# Mutating a two-helix minibinder against SdhE

The surface of interest on SdhE, an FAD assembly factor from Alphaproteobacteria, is made of several helical stretches and the loop at the end of the chain. It mixes hydrophobic side chains with charged ones, many of them basic.

Target sequence: MDGLELRRKRAVYRALHRGTKELDLILGRYAEARVPLMEEAQLASFETVLAAQDPDVDLWIRKGDAPGELSAIVAEIRDFYRL

Starting binder, 88 residues: QINIENLSERERREYRRRRRERRVNRFLMEQIKRELKRIKKLISKVKQVIKGAVNSKESPEQRIRKIQMLLIEIRNRLNRIRIYLRLL

The predicted pose of the binder on its target:
């Protein structure tokens, strides 16, 4: 298993096991569908979302006003849910 | 209620999986109901602003801004419901 594929599997696991029921469902469903398809840059952006605090992530998904470096990945998450 | 002791291991895993799914769906339905209640309250506030329940000294521009902020919040609540519906 190459290093990128290991990072993908870890990111999916992290999304599913954040510890809050709502975000586990939201990020977990997205990660299962899309992370296997991600290349390095997109995966790094998603990993940054996973490292953020729950209130920030929740706000970014609801409003779409993520920081510039995360705006593309948050837009992809919002598009997955057709927001 | 099914007695799980009489089931095969495959059937036990299936039973537990379906039980988890029902729990998640009940949680999501409760979240949707809570968001709908919040939206109902926000719509009532919009109606109050439109009817001029606010003192006539407010400019039309101030009233429009109030309505815009309420509509943004309604949109945000609807977006949460859209997510929950896709998780069902």

All structures and changes in binding described here came from computation, not from experiment. The starting binder had no reliably predicted pose on the target. Each round mutated the best design so far, called the baseline, and was judged against it. Mutated positions always belong to the binder.

## Round 1: R to H at position 86, L to V at position 87

This pair, at the end of the second helix, was predicted to be damaging. It removed a positive charge and shortened a hydrophobic side chain, but neither design had a dependable pose from which to explain the result.

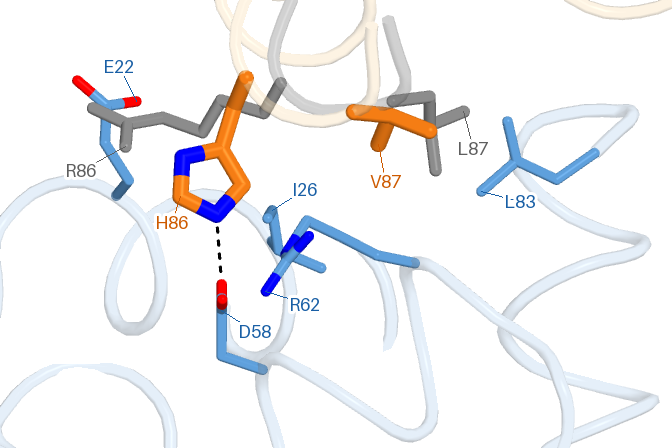
Binder mutations R86H and L87V with target E22, I26, D58, R62 and L83, the old binder overlaid on the new pose; in close-ups, old side chains are gray, new ones orange and target residues blue. Here and below, any dashes link polar atoms that lie close in one sampled model; the discussion ignores those that don't recur across predictions.

## Round 2: R to D at position 82

Reversing this charge on the second helix was predicted to be damaging. The binder's placement stayed uncertain, so no particular contact could be blamed.

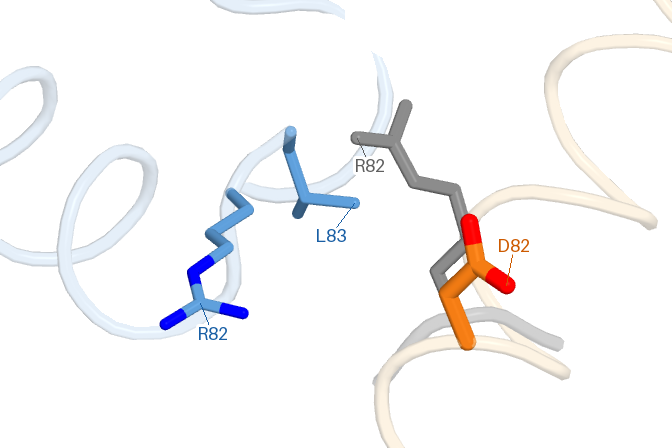
Binder mutation R82D with target R82 and L83.

## Round 3: R to P at position 23, R to I at position 86, L to Y at position 87

The prediction for these three mutations was damaging. Proline tends to disrupt helices and may have disturbed the first one, but without a trustworthy pose that remained a guess.

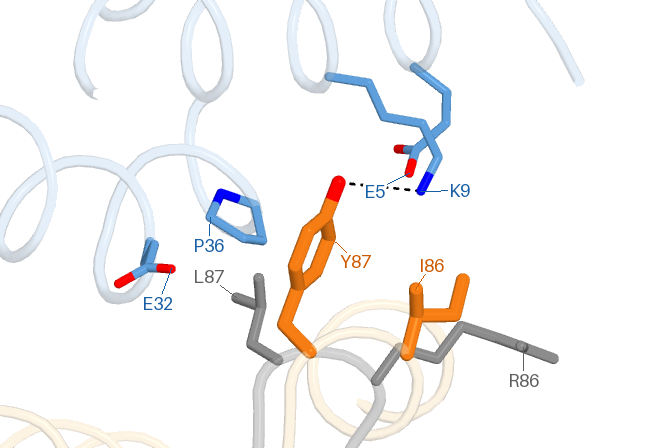
Binder mutations L87Y and R86I with target E5, K9, E32 and P36, the old binder overlaid on the new pose.

## Round 4: R to N at position 80, R to E at position 82, R to K at position 86

Replacing these three arginines on the second helix was predicted to be damaging. The binder became less positive, yet still found no settled position on the target.

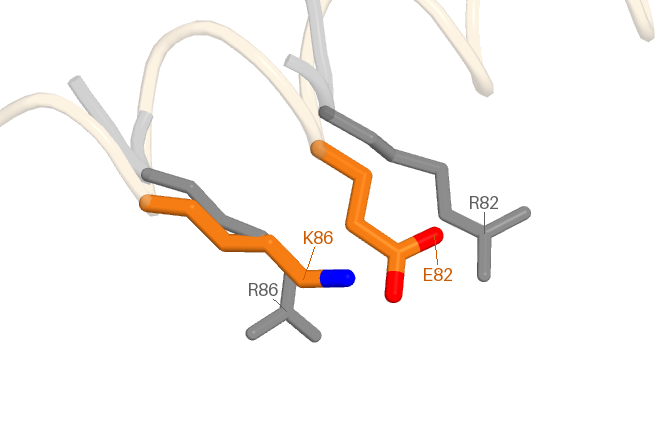
Binder mutations R86K and R82E, the old binder overlaid on the new pose, with no target residue close enough to draw.

## Round 5: R to Q at position 80, R to M at position 86

Two neutral side chains in place of arginines were predicted to be damaging. With no credible contacts to compare, the starting design remained the baseline.

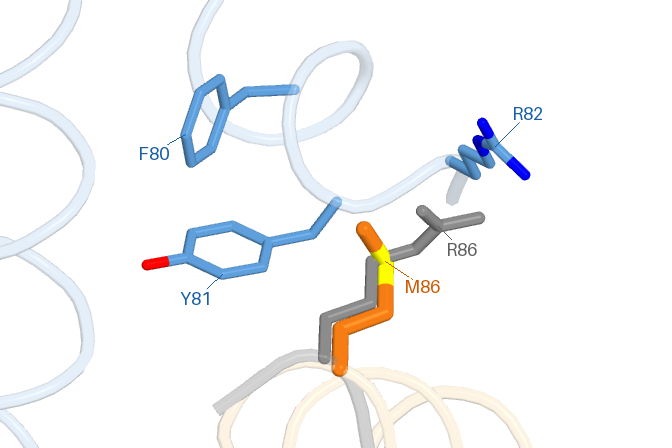
Binder mutation R86M with target F80, Y81 and R82.

## Round 6: E to N at position 35

This mutation in the first helix was predicted to be advantageous, and it became the baseline. The binder now had a credible pose, although N35 made no consistent contact with the target. The effect may have been indirect, through the binder's own conformation; the contacts did not explain it.

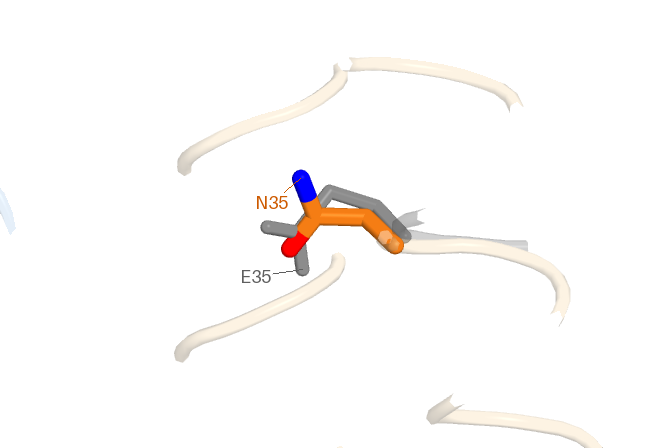
Binder mutation E35N, with no target residue close enough to draw.

## Round 7: R to K at position 82

Lysine was predicted to be tolerated, leaving things about level. Like the arginine, it hydrogen-bonded to the backbone of target R82 and rested against target L83. Elsewhere, the backbone of binder R86 gained a hydrogen bond to target R29, while binder N79 lost one to the backbone of target R62. The baseline was unchanged.

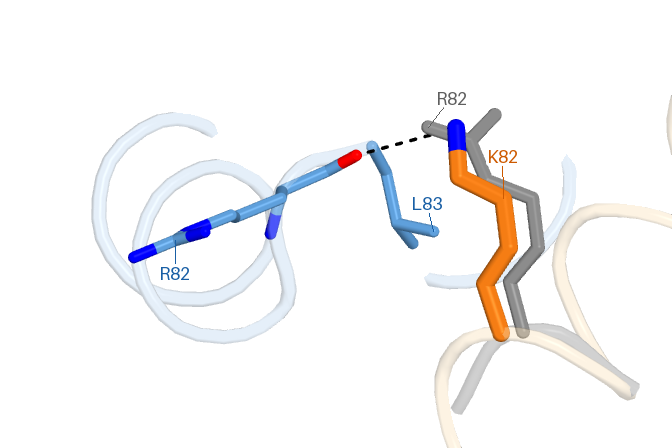
Binder mutation R82K with target R82 and L83.

## Round 8: R to V at position 82

Valine was predicted to be damaging, and the pose became uncertain. Its short, branched side chain cannot donate the hydrogen bond that arginine and lysine made to the target backbone. Together with the earlier aspartate result, this suggested a preference for a long side chain ending in a donor.

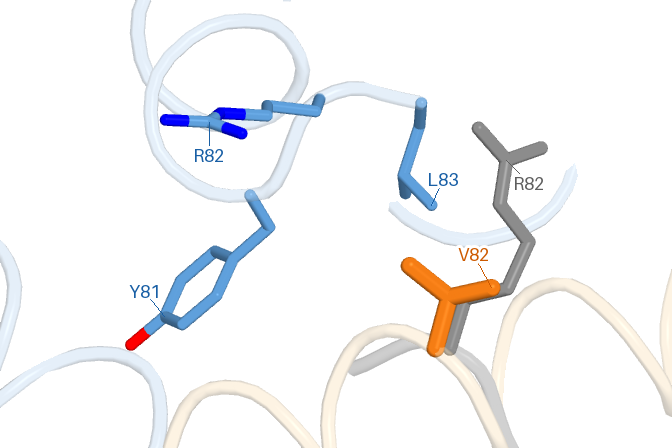
Binder mutation R82V with target Y81, R82 and L83.

## Round 9: R to K at position 86, L to E at position 87

These mutations were predicted to be severely damaging, leaving no reliable pose. In the baseline, binder R86 hydrogen-bonded to the backbone of target F80 and lay against target Y81 and R82. Binder L87 nestled among target L25, I26, R29 and Y81, with its backbone hydrogen-bonded to R29. A carboxylate probably suited that largely hydrophobic patch poorly, though the lysine may have contributed.

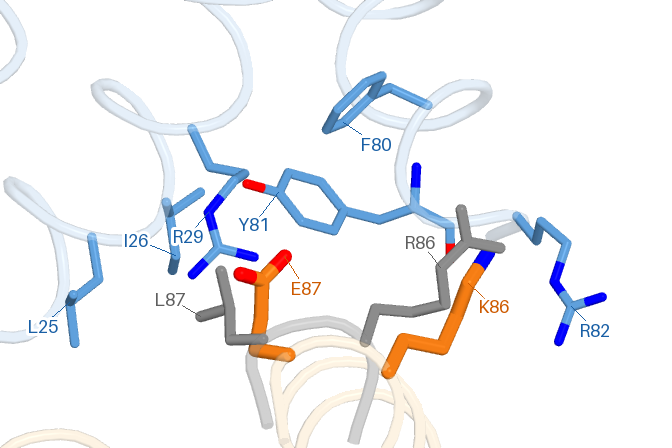
Binder mutations L87E and R86K with target L25, I26, R29, F80, Y81 and R82, overlaid on the earlier pose.

## Round 10: R to E at position 80, R to N at position 86, L to R at position 87

The predicted effect was severely damaging, and the pose was again lost. Binder R80 had formed a salt bridge with target D58, which glutamate would be expected to repel. Position 87 also received a positive charge near target R29, and position 86 lost reach. Any of these could have been responsible.

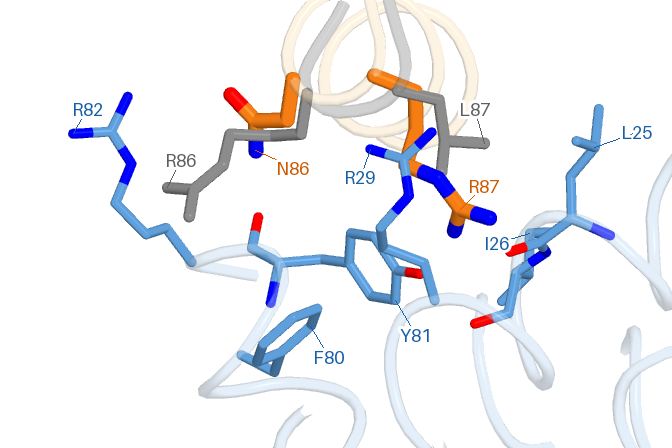
Binder mutations L87R and R86N with target L25, I26, R29, F80, Y81 and R82, overlaid on the earlier pose.

## Round 11: R to W at position 86

On its own, tryptophan was predicted to be severely damaging. The arginine had sat close to the like charge of target R82, but removing that charge was evidently not enough. The pose dissolved, perhaps because a rigid, bulky ring could not fit beside target Y81 and still reach the target backbone.

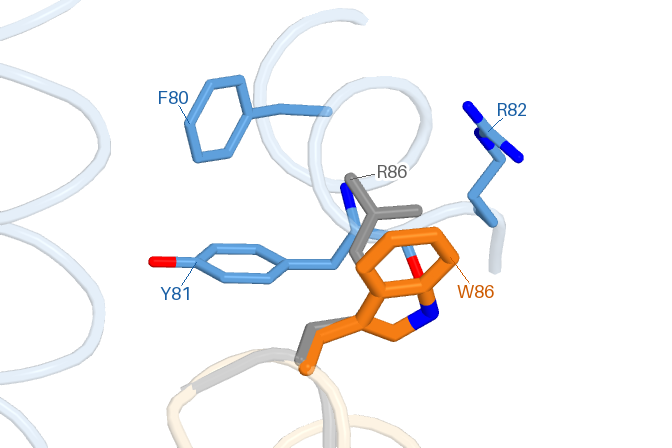
Binder mutation R86W with target F80, Y81 and R82.

## Round 12: F to Y at position 27, L to Y at position 28, R to K at position 80

Though fairly conservative, this set was predicted to be severely damaging. On the first helix, binder F27 had leaned against target K21, E22 and L25, while binder L28 grazed L25. Added hydroxyls and bulk may have crowded that area, or lysine may have replaced R80 poorly beside target D58. The variant had no dependable pose to tell these apart.

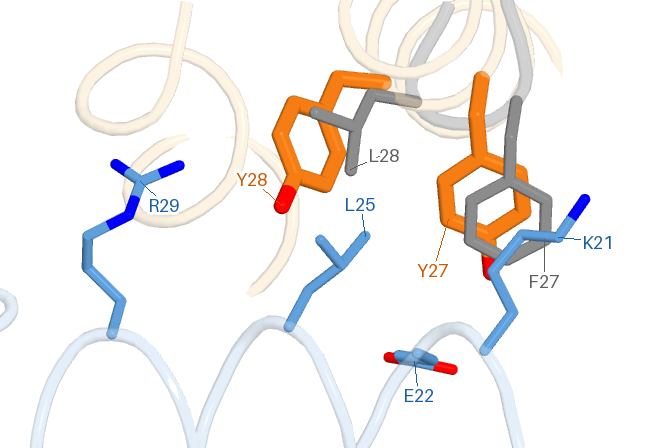
Binder mutations F27Y and L28Y with target K21, E22, L25 and R29, overlaid on the earlier pose.

## Round 13: N to G at position 76, R to M at position 80

This second-helix pair was predicted to be strongly advantageous and was carried forward. Methionine gave up the salt bridge to target D58, but kept the packing against target R62 without placing a positive charge beside it. That relief plausibly helped, even though binder R77 now lay near the same arginine. Binder N76 had only brushed target R62 and K63, and glycine brushed R62 alone. Neither mutation was tested separately, so the gain belonged to the pair.

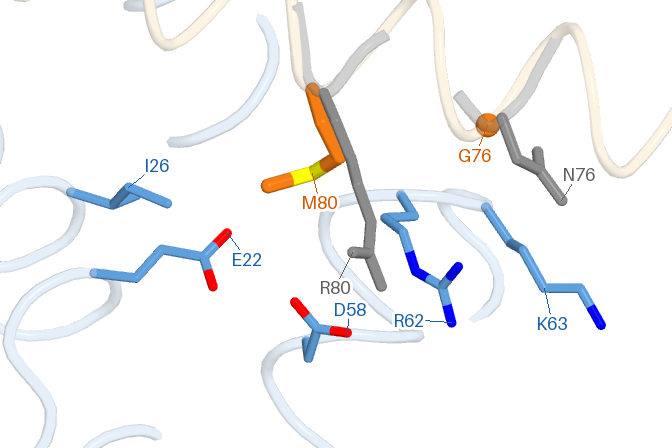
Binder mutations R80M and N76G with target E22, I26, D58, R62 and K63.

## Round 14: I to Q at position 83

Glutamine on this turn of the second helix was predicted to be severely damaging. Binder I83 had fitted against target I26, Y81 and L83, and without it no reliable pose remained. A polar amide probably could not make up for the water it would have to shed among these hydrophobic neighbors.

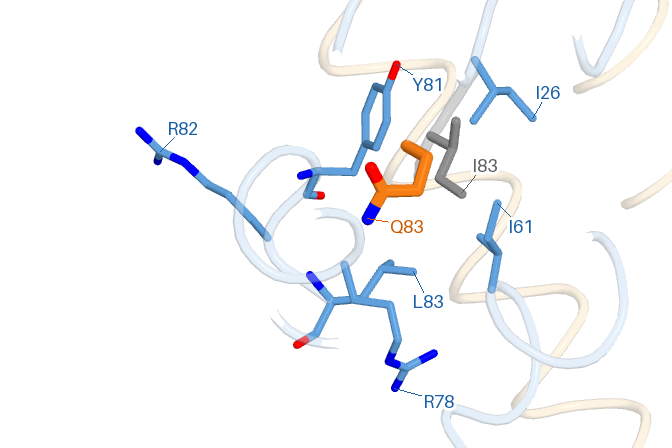
Binder mutation I83Q with target I26, I61, R78, Y81, R82 and L83, overlaid on the earlier pose.

## Round 15: R to Q at position 86

The mutation was predicted to be advantageous and joined the baseline. Glutamine stayed against target Y81 and hydrogen-bonded to its backbone, where arginine had used that of target F80. Its own backbone bonded to target R29, and the like-charge pairing with target R82 disappeared. Unlike tryptophan, glutamine is neutral while remaining slim and flexible, which may explain their different fates.

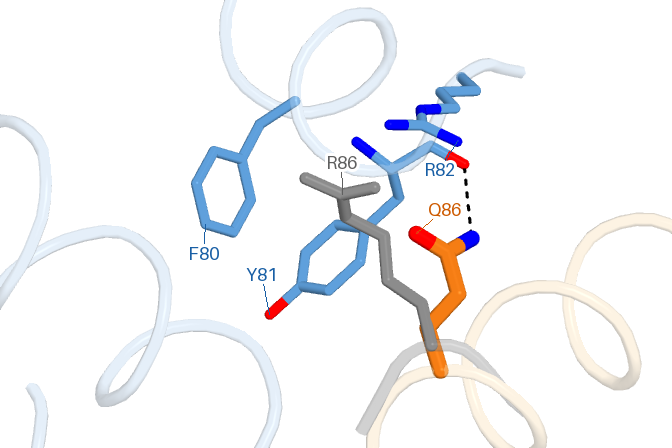
Binder mutation R86Q with target F80, Y81 and R82.

## Round 16: R to N at position 77, Y to R at position 84

Together, these second-helix mutations were predicted to be severely damaging. The local changes looked attractive: N77 removed a positive charge near target R62, and R84 formed a salt bridge with target E22. However, binder Y84 had both hydrogen-bonded to E22 and packed against it. Binder F27 also lost contact with target L25, as did binder L87 with target I26. The lost packing may have outweighed the better charge pairing.

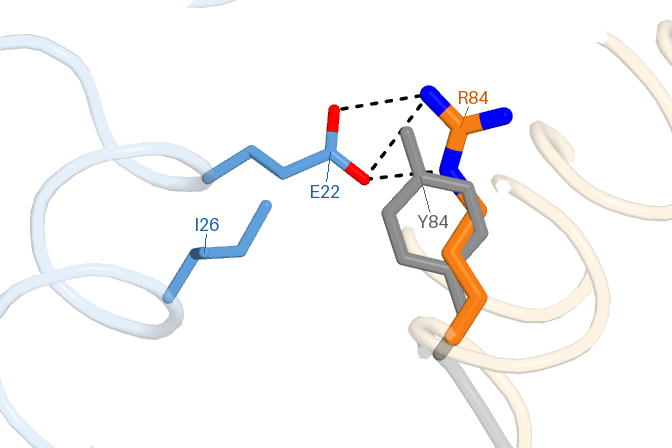
Binder mutation Y84R with target E22 and I26.

## Round 17: L to E at position 28, M to E at position 80

Introducing two glutamates was predicted to be severely damaging, and the binder's placement became uncertain. Binder L28 had rested on target L25, and M80 on target R62. Although R62 might have welcomed an acid, target D58 was also nearby, and both mutations traded a nonpolar contact for a charge.

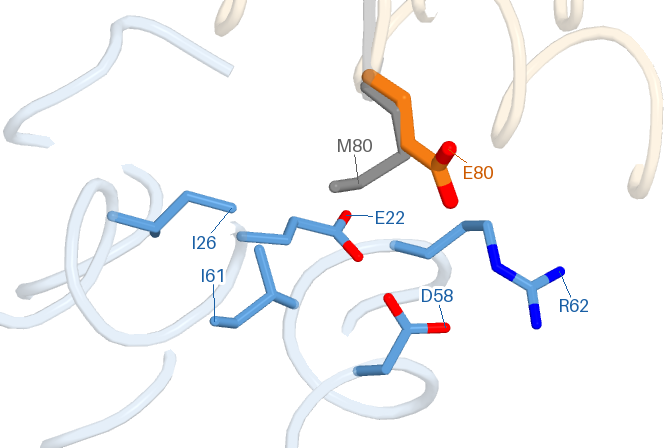
Binder mutation M80E with target E22, I26, D58, I61 and R62, overlaid on the earlier pose.

## Round 18: R to E at position 23, R to W at position 77, R to K at position 82

This combination was predicted to be advantageous and became the baseline. Tryptophan lay against target R62, replacing a like-charge neighbor with an aromatic ring, a common partner for arginine. Position 23 had no lasting target contact before or after, and K82 preserved the arginine's contacts. Binder M80 additionally reached target I61, while binder N79 lost its hydrogen bond to the backbone of target R62. W77 offered the likeliest explanation, but was never tested alone.

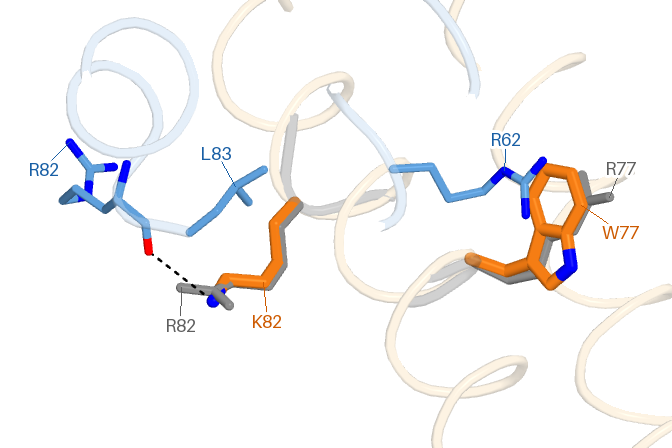
Binder mutations R82K and R77W with target R62, R82 and L83.

## Round 19: V to A at position 24, N to Y at position 79, Q to E at position 86

The three mutations were predicted to be damaging, and none was kept. Alanine only skimmed target L25, where valine had packed, while tyrosine touched target L83 as asparagine had. E86 kept its backbone bond to target R29 and its contact with target Y81, but lost the hydrogen bond to the Y81 backbone, probably because a carboxylate lacks glutamine's donor. A new bond from the backbone of binder L87 to target R29 did not rescue the variant.

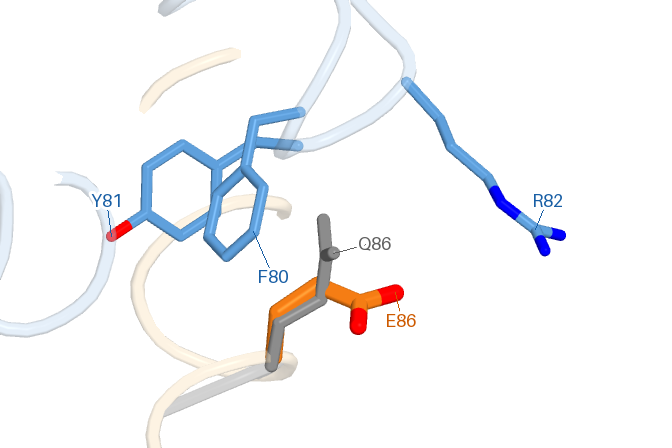
Binder mutation Q86E with target F80, Y81 and R82.

## The resulting design

The best design came from round 18 and carried R23E, E35N, N76G, R77W, R80M, R82K and R86Q. It was predicted to be far better than the start, with a confidently modelled interface.

Final sequence: QINIENLSERERREYRRRRREREVNRFLMEQIKRNLKRIKKLISKVKQVIKGAVNSKESPEQRIRKIQMLLIEIRGWLNMIKIYLQLL

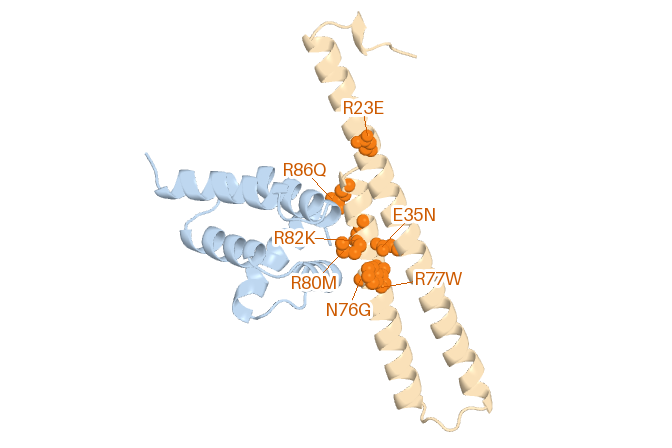
The final complex, with the target pale blue, the binder pale orange and side chains that differ from the start shown as orange spheres.

## What this target wants from a binder

The predictions favored a hydrophobic center, with binder I83 and L87 covering target I26 and Y81 and their neighbors, and binder V24, F27 and L28 gathered around target L25. Binder Y84 supplied both packing and a hydrogen bond at target E22. The clearest warning was against a polar residue at position 83; charges at 28, 84 and 87 also fared badly, though only alongside other mutations.

Around target R62, the favored designs placed uncharged packing residues, W77 and M80, while binder E73 formed salt bridges with target R62 and K63. Near the end of the target chain, they used flexible hydrogen-bond donors to reach the backbone: lysine or arginine at binder position 82 and glutamine at 86. The predictions argued against valine or aspartate at 82, tryptophan at 86, and giving up close packing for the sake of a salt bridge.